The target was uracil-DNA glycosylase from Myxococcia, possibly one domain of it: MASKQCPHAADCPLFAAFQVRAFLRIWQMNYCDATFERCVRYQRIVEGKEVPLSLMPNGKQLPDLGAPKKE

Starting antibody Fv, with heavy (HC) and light (LC) chains each numbered sequentially: VH: QVQLQESGPGLVKPSETLSLTCSVSGASMEYYLWIWIRQPAGKGLEWIGRFLFGEPADYNPSLRSRVTMSVDTSKNQFSLKLTSVTAADTAVYYCARYDLRIYADYSKLYWGQGTLVTVSS VL: DIQMTQSPATLSASVGDRVSITCRASQSDEDYLAWYQQKPGKAPKLLIYKASNLESGVPSRFSGSGSGSEFTLTISSLQPDDFAIYYCQQDDGDDDTFGQGTKVEIK

Here is the predicted structure of the unmutated complex.
Amino acid sequence: MASKQCPHAADCPLFAAFQVRAFLRIWQMNYCDATFERCVRYQRIVEGKEVPLSLMPNGKQLPDLGAPKKE
Amino acid sequence: QVQLQESGPGLVKPSETLSLTCSVSGASMEYYLWIWIRQPAGKGLEWIGRFLFGEPADYNPSLRSRVTMSVDTSKNQFSLKLTSVTAADTAVYYCARYDLRIYADYSKLYWGQGTLVTVSS
Amino acid sequence: DIQMTQSPATLSASVGDRVSITCRASQSDEDYLAWYQQKPGKAPKLLIYKASNLESGVPSRFSGSGSGSEFTLTISSLQPDDFAIYYCQQDDGDDDTFGQGTKVEIK
């Protein structure tokens, strides 16, 4: 049986950076382990474009990753 | 300042549908993980369901067949429906929010006030 | 699946006692564990985050320790305001993130 998982799942920085497993599970269930071609991060990789950490699989961009304590 | 407030009927008859709404003030719903949690009297906490705005919800397998969550962005609210209730569904129900920011050294879970729902004839 | 086993289920103690509550994870996790206090009719209140960090406004008699699979909440000198139920919670949003609770009672 061929794998249905995204070929970039192992090196996707979302899973190293975000600490809320429930959040990551939503991406796995609906993108990474499903029709991963829908993932905007995957699409940009295929197109040779930059993929910022704030870009979610659904195309929304988180406005705040939690800046380090400022001055 | 972010505040979460649960609302809905405090009494629900057996076999009917429990409906609750969480009103959110002080924050946009688009950038957080939103959760319903309940606590039966004298028992531990049990998560019910959670969602990221714009995505299908992830439900506790023990409740999945009876639970639906929804969101109304015009009112900044998200809701819970639990069908076919019994006395075992009597509990305090909390809405909550997970903060998704990765650079801060603080707890990520923020709770609403809680509302008691009693399932009784 | 991570399961949180909390002990004891009930702890009877007197004002001034040093008490400890243990939370054991079925799987080794880093330090993403929280401790909550809950009083009747109220939402859980955060005491400790990331295993050992005291939340702002929480009295210094509360402390958290441990890592990996075993964590401890300690109250160094129990006060009347501390009689409550205490929960541990894996702050990673997993399915089985809460312990079953420990009730601390007056004896």

All structures and binding effects here were computed, and only experiments could confirm them.

The first trial, HC p.Leu33Thr, ranked lower than the starting design, which remained the baseline. In CDR-H1, Leu33 had rested against target Ala22 and Phe23. Threonine is shorter and more polar, so it probably covered this hydrophobic stretch of helix less well, although the mutant could not be placed reliably.

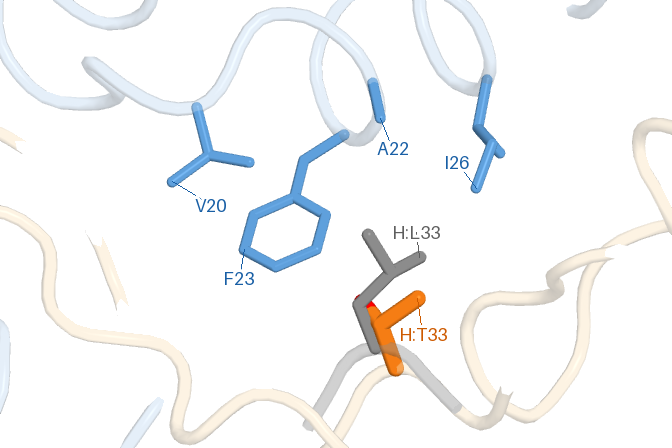
HC p.Leu33Thr near target Val20, Ala22, Phe23 and Ile26, with the old side chain gray, the new one orange and target residues blue. Here and below, any dashes link polar atoms that lie close in one sampled model; a bond that most other predictions lack is treated as absent in the text.

With HC p.Glu55Gly + LC p.Asp92Glu, the modelled interface deteriorated. HC Glu55 in CDR-H2 had lain against target Ile26, Trp27 and Tyr31 and hydrogen-bonded to Tyr31 and Asn58, whereas LC Asp92 in CDR-L3 had only grazed target Arg21. Removing the well-connected glutamate was the likelier cause, but the mutations came together and yielded no dependable structure.

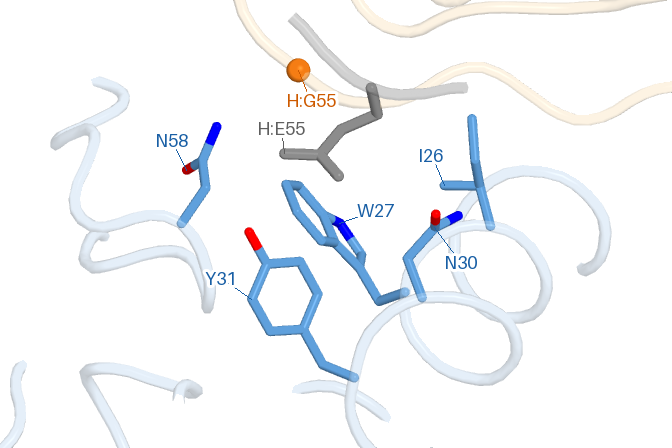
HC p.Glu55Gly beside target Ile26, Trp27, Asn30, Tyr31 and Asn58.

LC p.Asp92Trp left the ranking essentially unchanged and was not kept. Despite its bulk, tryptophan made the same marginal contact with target Arg21 as aspartate, suggesting a peripheral position. Elsewhere, HC Tyr103 picked up target Leu53 without evident benefit.

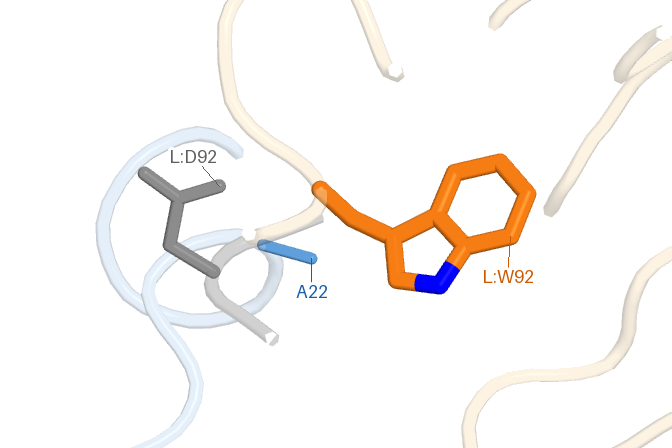
LC p.Asp92Trp near target Ala22, with the old binder laid onto the new pose.

HC p.Leu52Ile + HC p.Glu55Trp produced a large predicted loss. In CDR-H2, Leu52 had covered target Phe23, Ile26 and Trp27, next to the hydrogen bonds made by HC Glu55. Isoleucine preserves hydrophobic character, while tryptophan replaces a charged hydrogen-bond acceptor with a bulky ring. The latter looked more disruptive, but the mutant's binding geometry was uncertain and this trial could not separate the two.

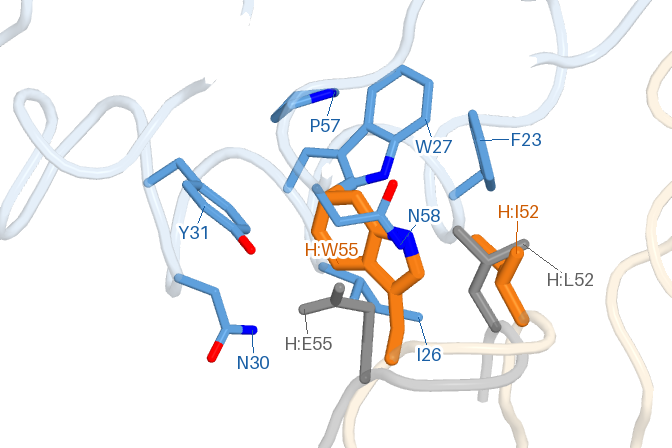
HC p.Leu52Ile + HC p.Glu55Trp among target Phe23, Ile26, Trp27, Tyr31 and Asn58.

After LC p.Gly93Glu, predicted affinity was about the same, and the baseline stood. This CDR-L3 glycine had skimmed target Arg21 and Ala22; glutamate only brushed Arg21 and formed no salt bridge despite the opposite charge. Meanwhile, HC Tyr103 exchanged target Pro68 for Leu53, and HC Ser107 met target Val20.

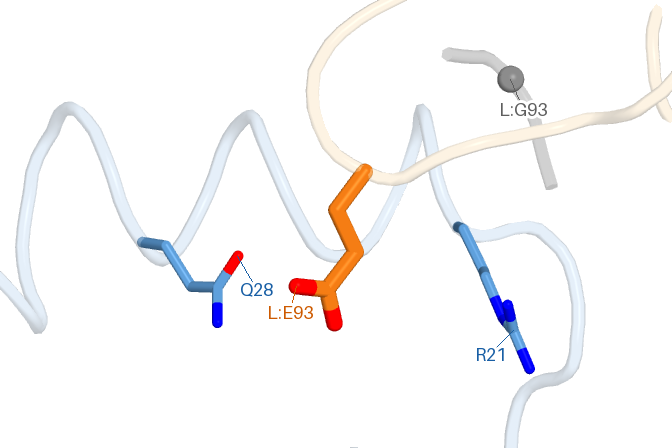
LC p.Gly93Glu near target Arg21 and Gln28, with the old binder superimposed on the new pose.

HC p.Pro56Asn + LC p.Tyr32Pro ranked higher, and both mutations entered the baseline. HC Pro56 in CDR-H2 had scarcely reached target Asn30, but asparagine hydrogen-bonded to it, including through the backbone. Unlike proline, asparagine offers both a backbone NH and a polar side chain. In CDR-L1, proline gave up the hydrogen bond and most of the packing between LC Tyr32 and target Gln19, while neighbouring LC Asp31 gained a salt bridge to target Arg21. The new polar contacts may have outweighed those lost, though neither mutation could be credited alone.

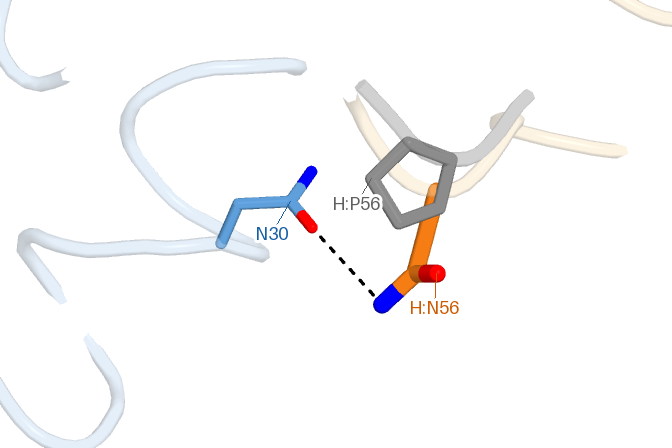
HC p.Pro56Asn beside target Asn30.

The next trial, HC p.Leu100Met, was expected to enhance affinity and was carried forward. Leucine at this CDR-H3 position had packed only against target Phe23. Methionine kept that contact and reached target Phe18, Trp27, Met56 and Leu62 as well. Its longer, unbranched side chain probably fitted further into this hydrophobic pocket, whose aromatic rings would also suit a polarizable sulfur. HC Tyr103 additionally gained a backbone-to-backbone hydrogen bond with target Ala17.

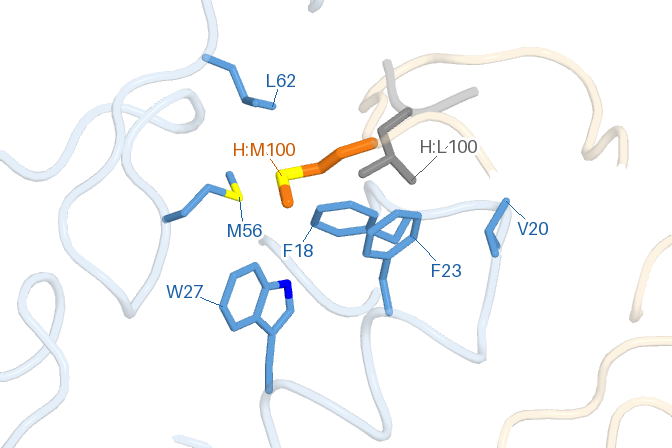
HC p.Leu100Met among target Phe18, Val20, Phe23, Trp27, Met56 and Leu62.

HC p.Asp58Val + HC p.Tyr98Ser made the modelled interface deteriorate sharply. In CDR-H2, valine retained the aspartate's contact with target Met29 and added Arg25 and Ile26. In CDR-H3, serine still met target Phe23 but lost the tyrosine's contact with Val20. HC Ser107 picked up that valine, while HC Met100 lost target Met56. Removing the aromatic ring may have loosened the central packing, although a cost from replacing the aspartate could not be excluded.

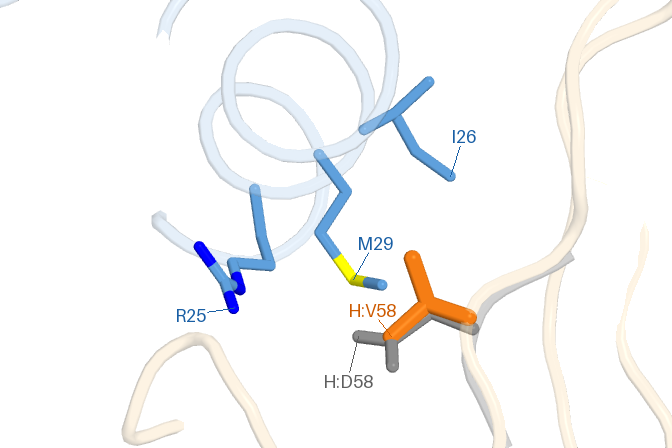
HC p.Asp58Val alongside target Arg25, Ile26 and Met29.

HC p.Ile102Leu brought neither a predicted gain nor a loss, so isoleucine stayed. Both isomers lay against target Ala17, Phe18, Leu53 and Leu62, and only the contact with Gly66 disappeared. These target loops seemed indifferent to where the CDR-H3 side chain branched.

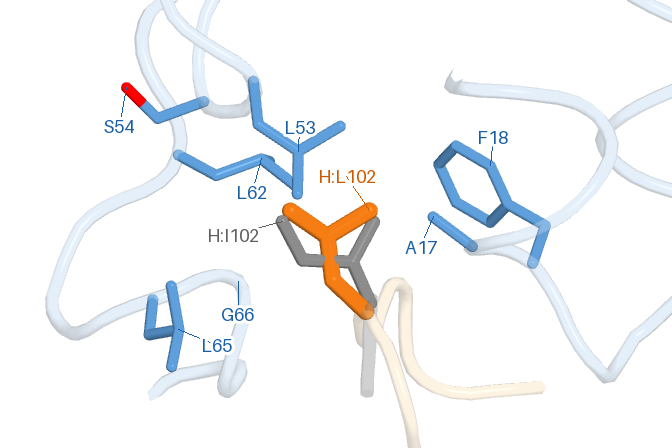
HC p.Ile102Leu near target Ala17, Phe18, Leu53, Leu62 and Gly66.

The design with LC p.Asp94Tyr ranked about level with the baseline and was set aside. The CDR-L3 aspartate had formed a salt bridge with target Arg25, and tyrosine packed against that residue instead. Aromatic rings can lie favorably along arginine, so one interaction plausibly compensated for the other.

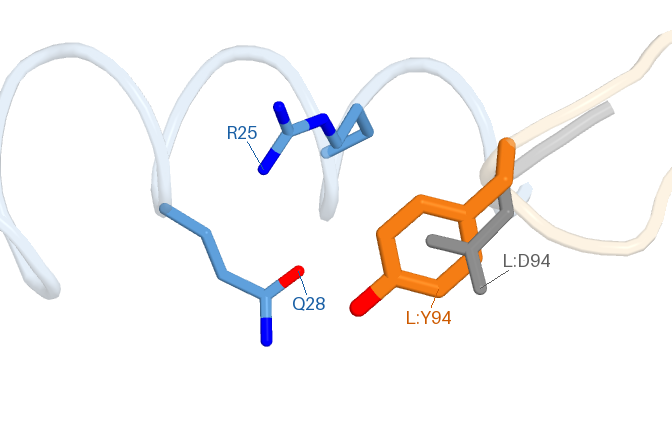
LC p.Asp94Tyr beside target Arg25 and Gln28.

On its own, HC p.Tyr98Leu was expected to reduce affinity. Like serine before it, leucine held on to target Phe23 but lost Val20, and the new contact between HC Ser107 and that valine apparently did not make up for it. Hydrophobicity alone therefore seemed insufficient: spanning both target residues probably needed the reach and flat shape of tyrosine.

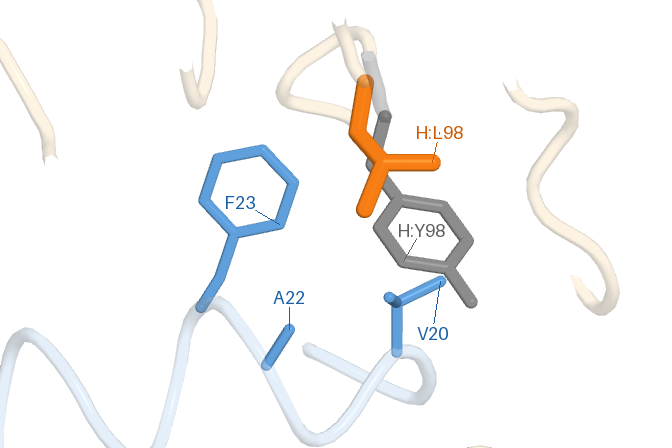
HC p.Tyr98Leu near target Val20, Ala22 and Phe23.

HC p.Ile102Val + HC p.Tyr103Arg made little difference to the ranking, and neither was retained. Valine kept target Ala17, Phe18 and Leu62, trading Leu53 and Gly66 for Leu65. Arginine lost the tyrosine's packing with target Leu53 and its backbone hydrogen bond to Ala17, which it now touched only lightly. The contacts did not explain why these losses cost so little.

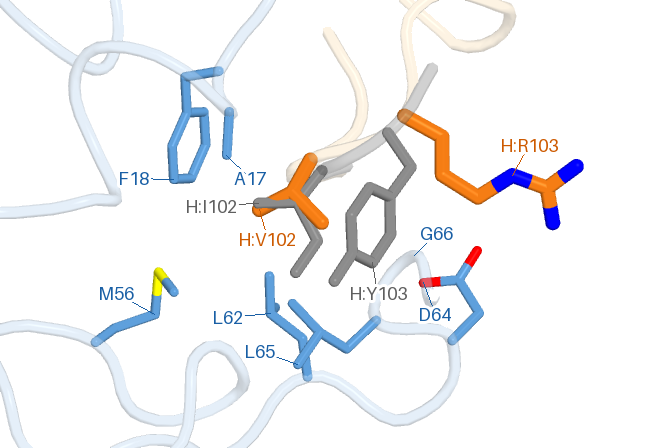
HC p.Ile102Val + HC p.Tyr103Arg among target Ala17, Phe18, Leu62, Leu65 and Gly66.

With LC p.Asp31Tyr, predicted affinity held steady and the baseline was unchanged. The salt bridge from CDR-L1 to target Arg21 gave way to tyrosine packing on the same residue. As at LC position 94, a target arginine appeared to accept either an acidic or an aromatic partner.

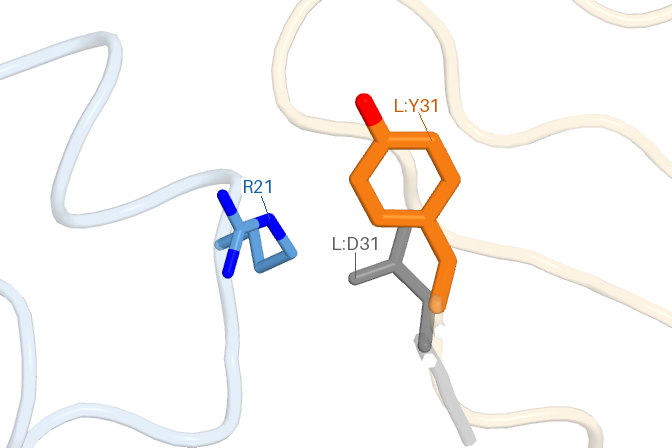
LC p.Asp31Tyr beside target Arg21.

HC p.Glu55Gly, this time alone, ranked far lower. In the current baseline, the glutamate lay against target Ile26 and Tyr31, hydrogen-bonded to Tyr31 and formed a salt bridge with target Arg38. Glycine has no side chain to supply these interactions and may also have made the loop more flexible. No trustworthy pose emerged, but the single mutation showed how heavily the prediction depended on HC Glu55.

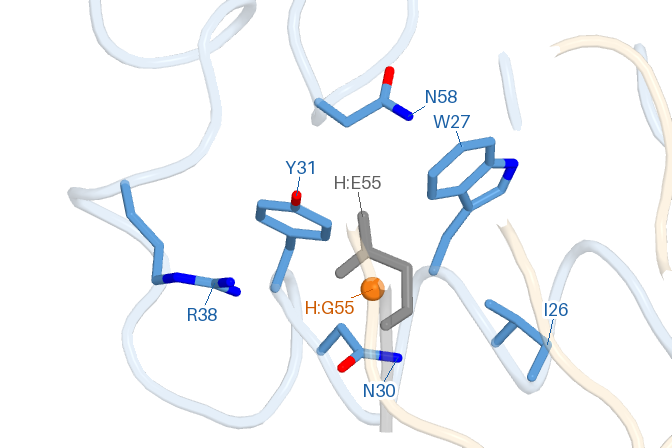
HC p.Glu55Gly near target Ile26, Trp27, Tyr31, Arg38 and Asn58.

When HC p.Leu52Ile was tried alone, the modelled interface improved, and the mutation joined the baseline. Leucine had by now been contacting only target Ile26 and Trp27; isoleucine covered Phe23 too. Nearby, HC Tyr31 gained target Lys60, and HC Glu55 shifted its packing from target Ile26 to Trp27. Branching closer to the backbone may have suited this helix face better. The result also pointed to HC p.Glu55Trp as the source of the earlier paired loss, although the baseline had since changed.

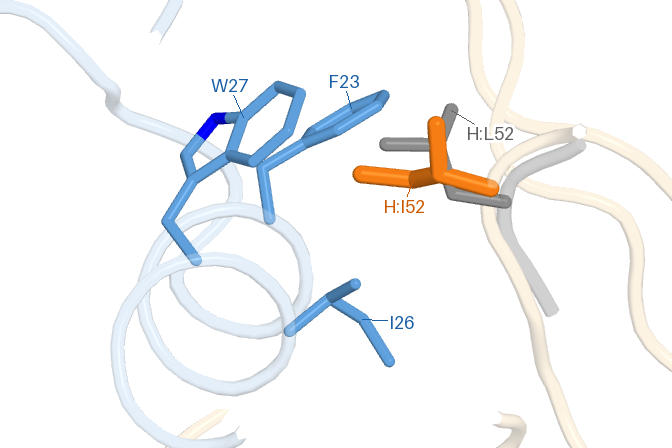
HC p.Leu52Ile against target Phe23, Ile26 and Trp27.

HC p.Asn56Gln + HC p.Met100Ile gave a predicted loss and was dropped. Glutamine preserved the backbone hydrogen bond to target Asn30. Isoleucine kept target Phe18 and Phe23 and added Val20, but no longer reached Trp27, Met56 or Leu62. Elsewhere, HC Tyr31 lost target Lys60 and HC Tyr98 lost target Phe23, while HC Glu55 gained a hydrogen bond to target Asn58. Incomplete filling of the pocket was the most plausible cause, though the mutations were not tested separately.

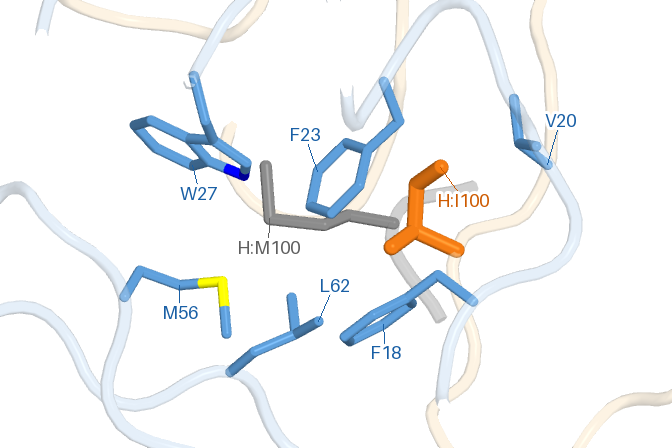
HC p.Met100Ile among target Phe18, Val20, Phe23, Trp27, Met56 and Leu62.

The best design carried HC p.Leu52Ile + HC p.Pro56Asn + HC p.Leu100Met + LC p.Tyr32Pro. It ranked far higher than the start, and its interface was predicted with moderate confidence.

Final sequence: VH: QVQLQESGPGLVKPSETLSLTCSVSGASMEYYLWIWIRQPAGKGLEWIGRFIFGENADYNPSLRSRVTMSVDTSKNQFSLKLTSVTAADTAVYYCARYDMRIYADYSKLYWGQGTLVTVSS VL: DIQMTQSPATLSASVGDRVSITCRASQSDEDPLAWYQQKPGKAPKLLIYKASNLESGVPSRFSGSGSGSEFTLTISSLQPDDFAIYYCQQDDGDDDTFGQGTKVEIK

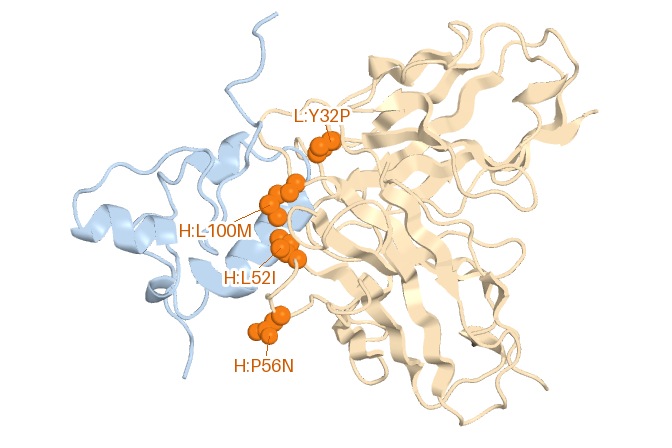
The whole final complex, with the target pale blue, the binder pale orange and side chains that differ from the start as orange spheres.

Overall, the predictions favored close hydrophobic coverage of target Phe23 and its surroundings by the heavy chain. That meant a long, flexible methionine at HC 100 reaching target Trp27, Met56 and Leu62, isoleucine at HC 52 and leucine at HC 33 against the helix, and tyrosine at HC 98 spanning target Val20 and Phe23. Beside this patch, they favored glutamate at HC 55, paired with target Tyr31 and Arg38. Asparagine at HC 56 supplied a backbone hydrogen bond to target Asn30, though its gain was seen only together with LC Pro32.

There was more freedom at HC 102 and 103 and at LC 92 and 93, and either aspartate or tyrosine served at LC 31 and 94, opposite target Arg21 and Arg25. The predictions argued against replacing HC Glu55, putting a small polar residue at HC 33, removing the ring at HC 98, or using a shorter, branched side chain at HC 100.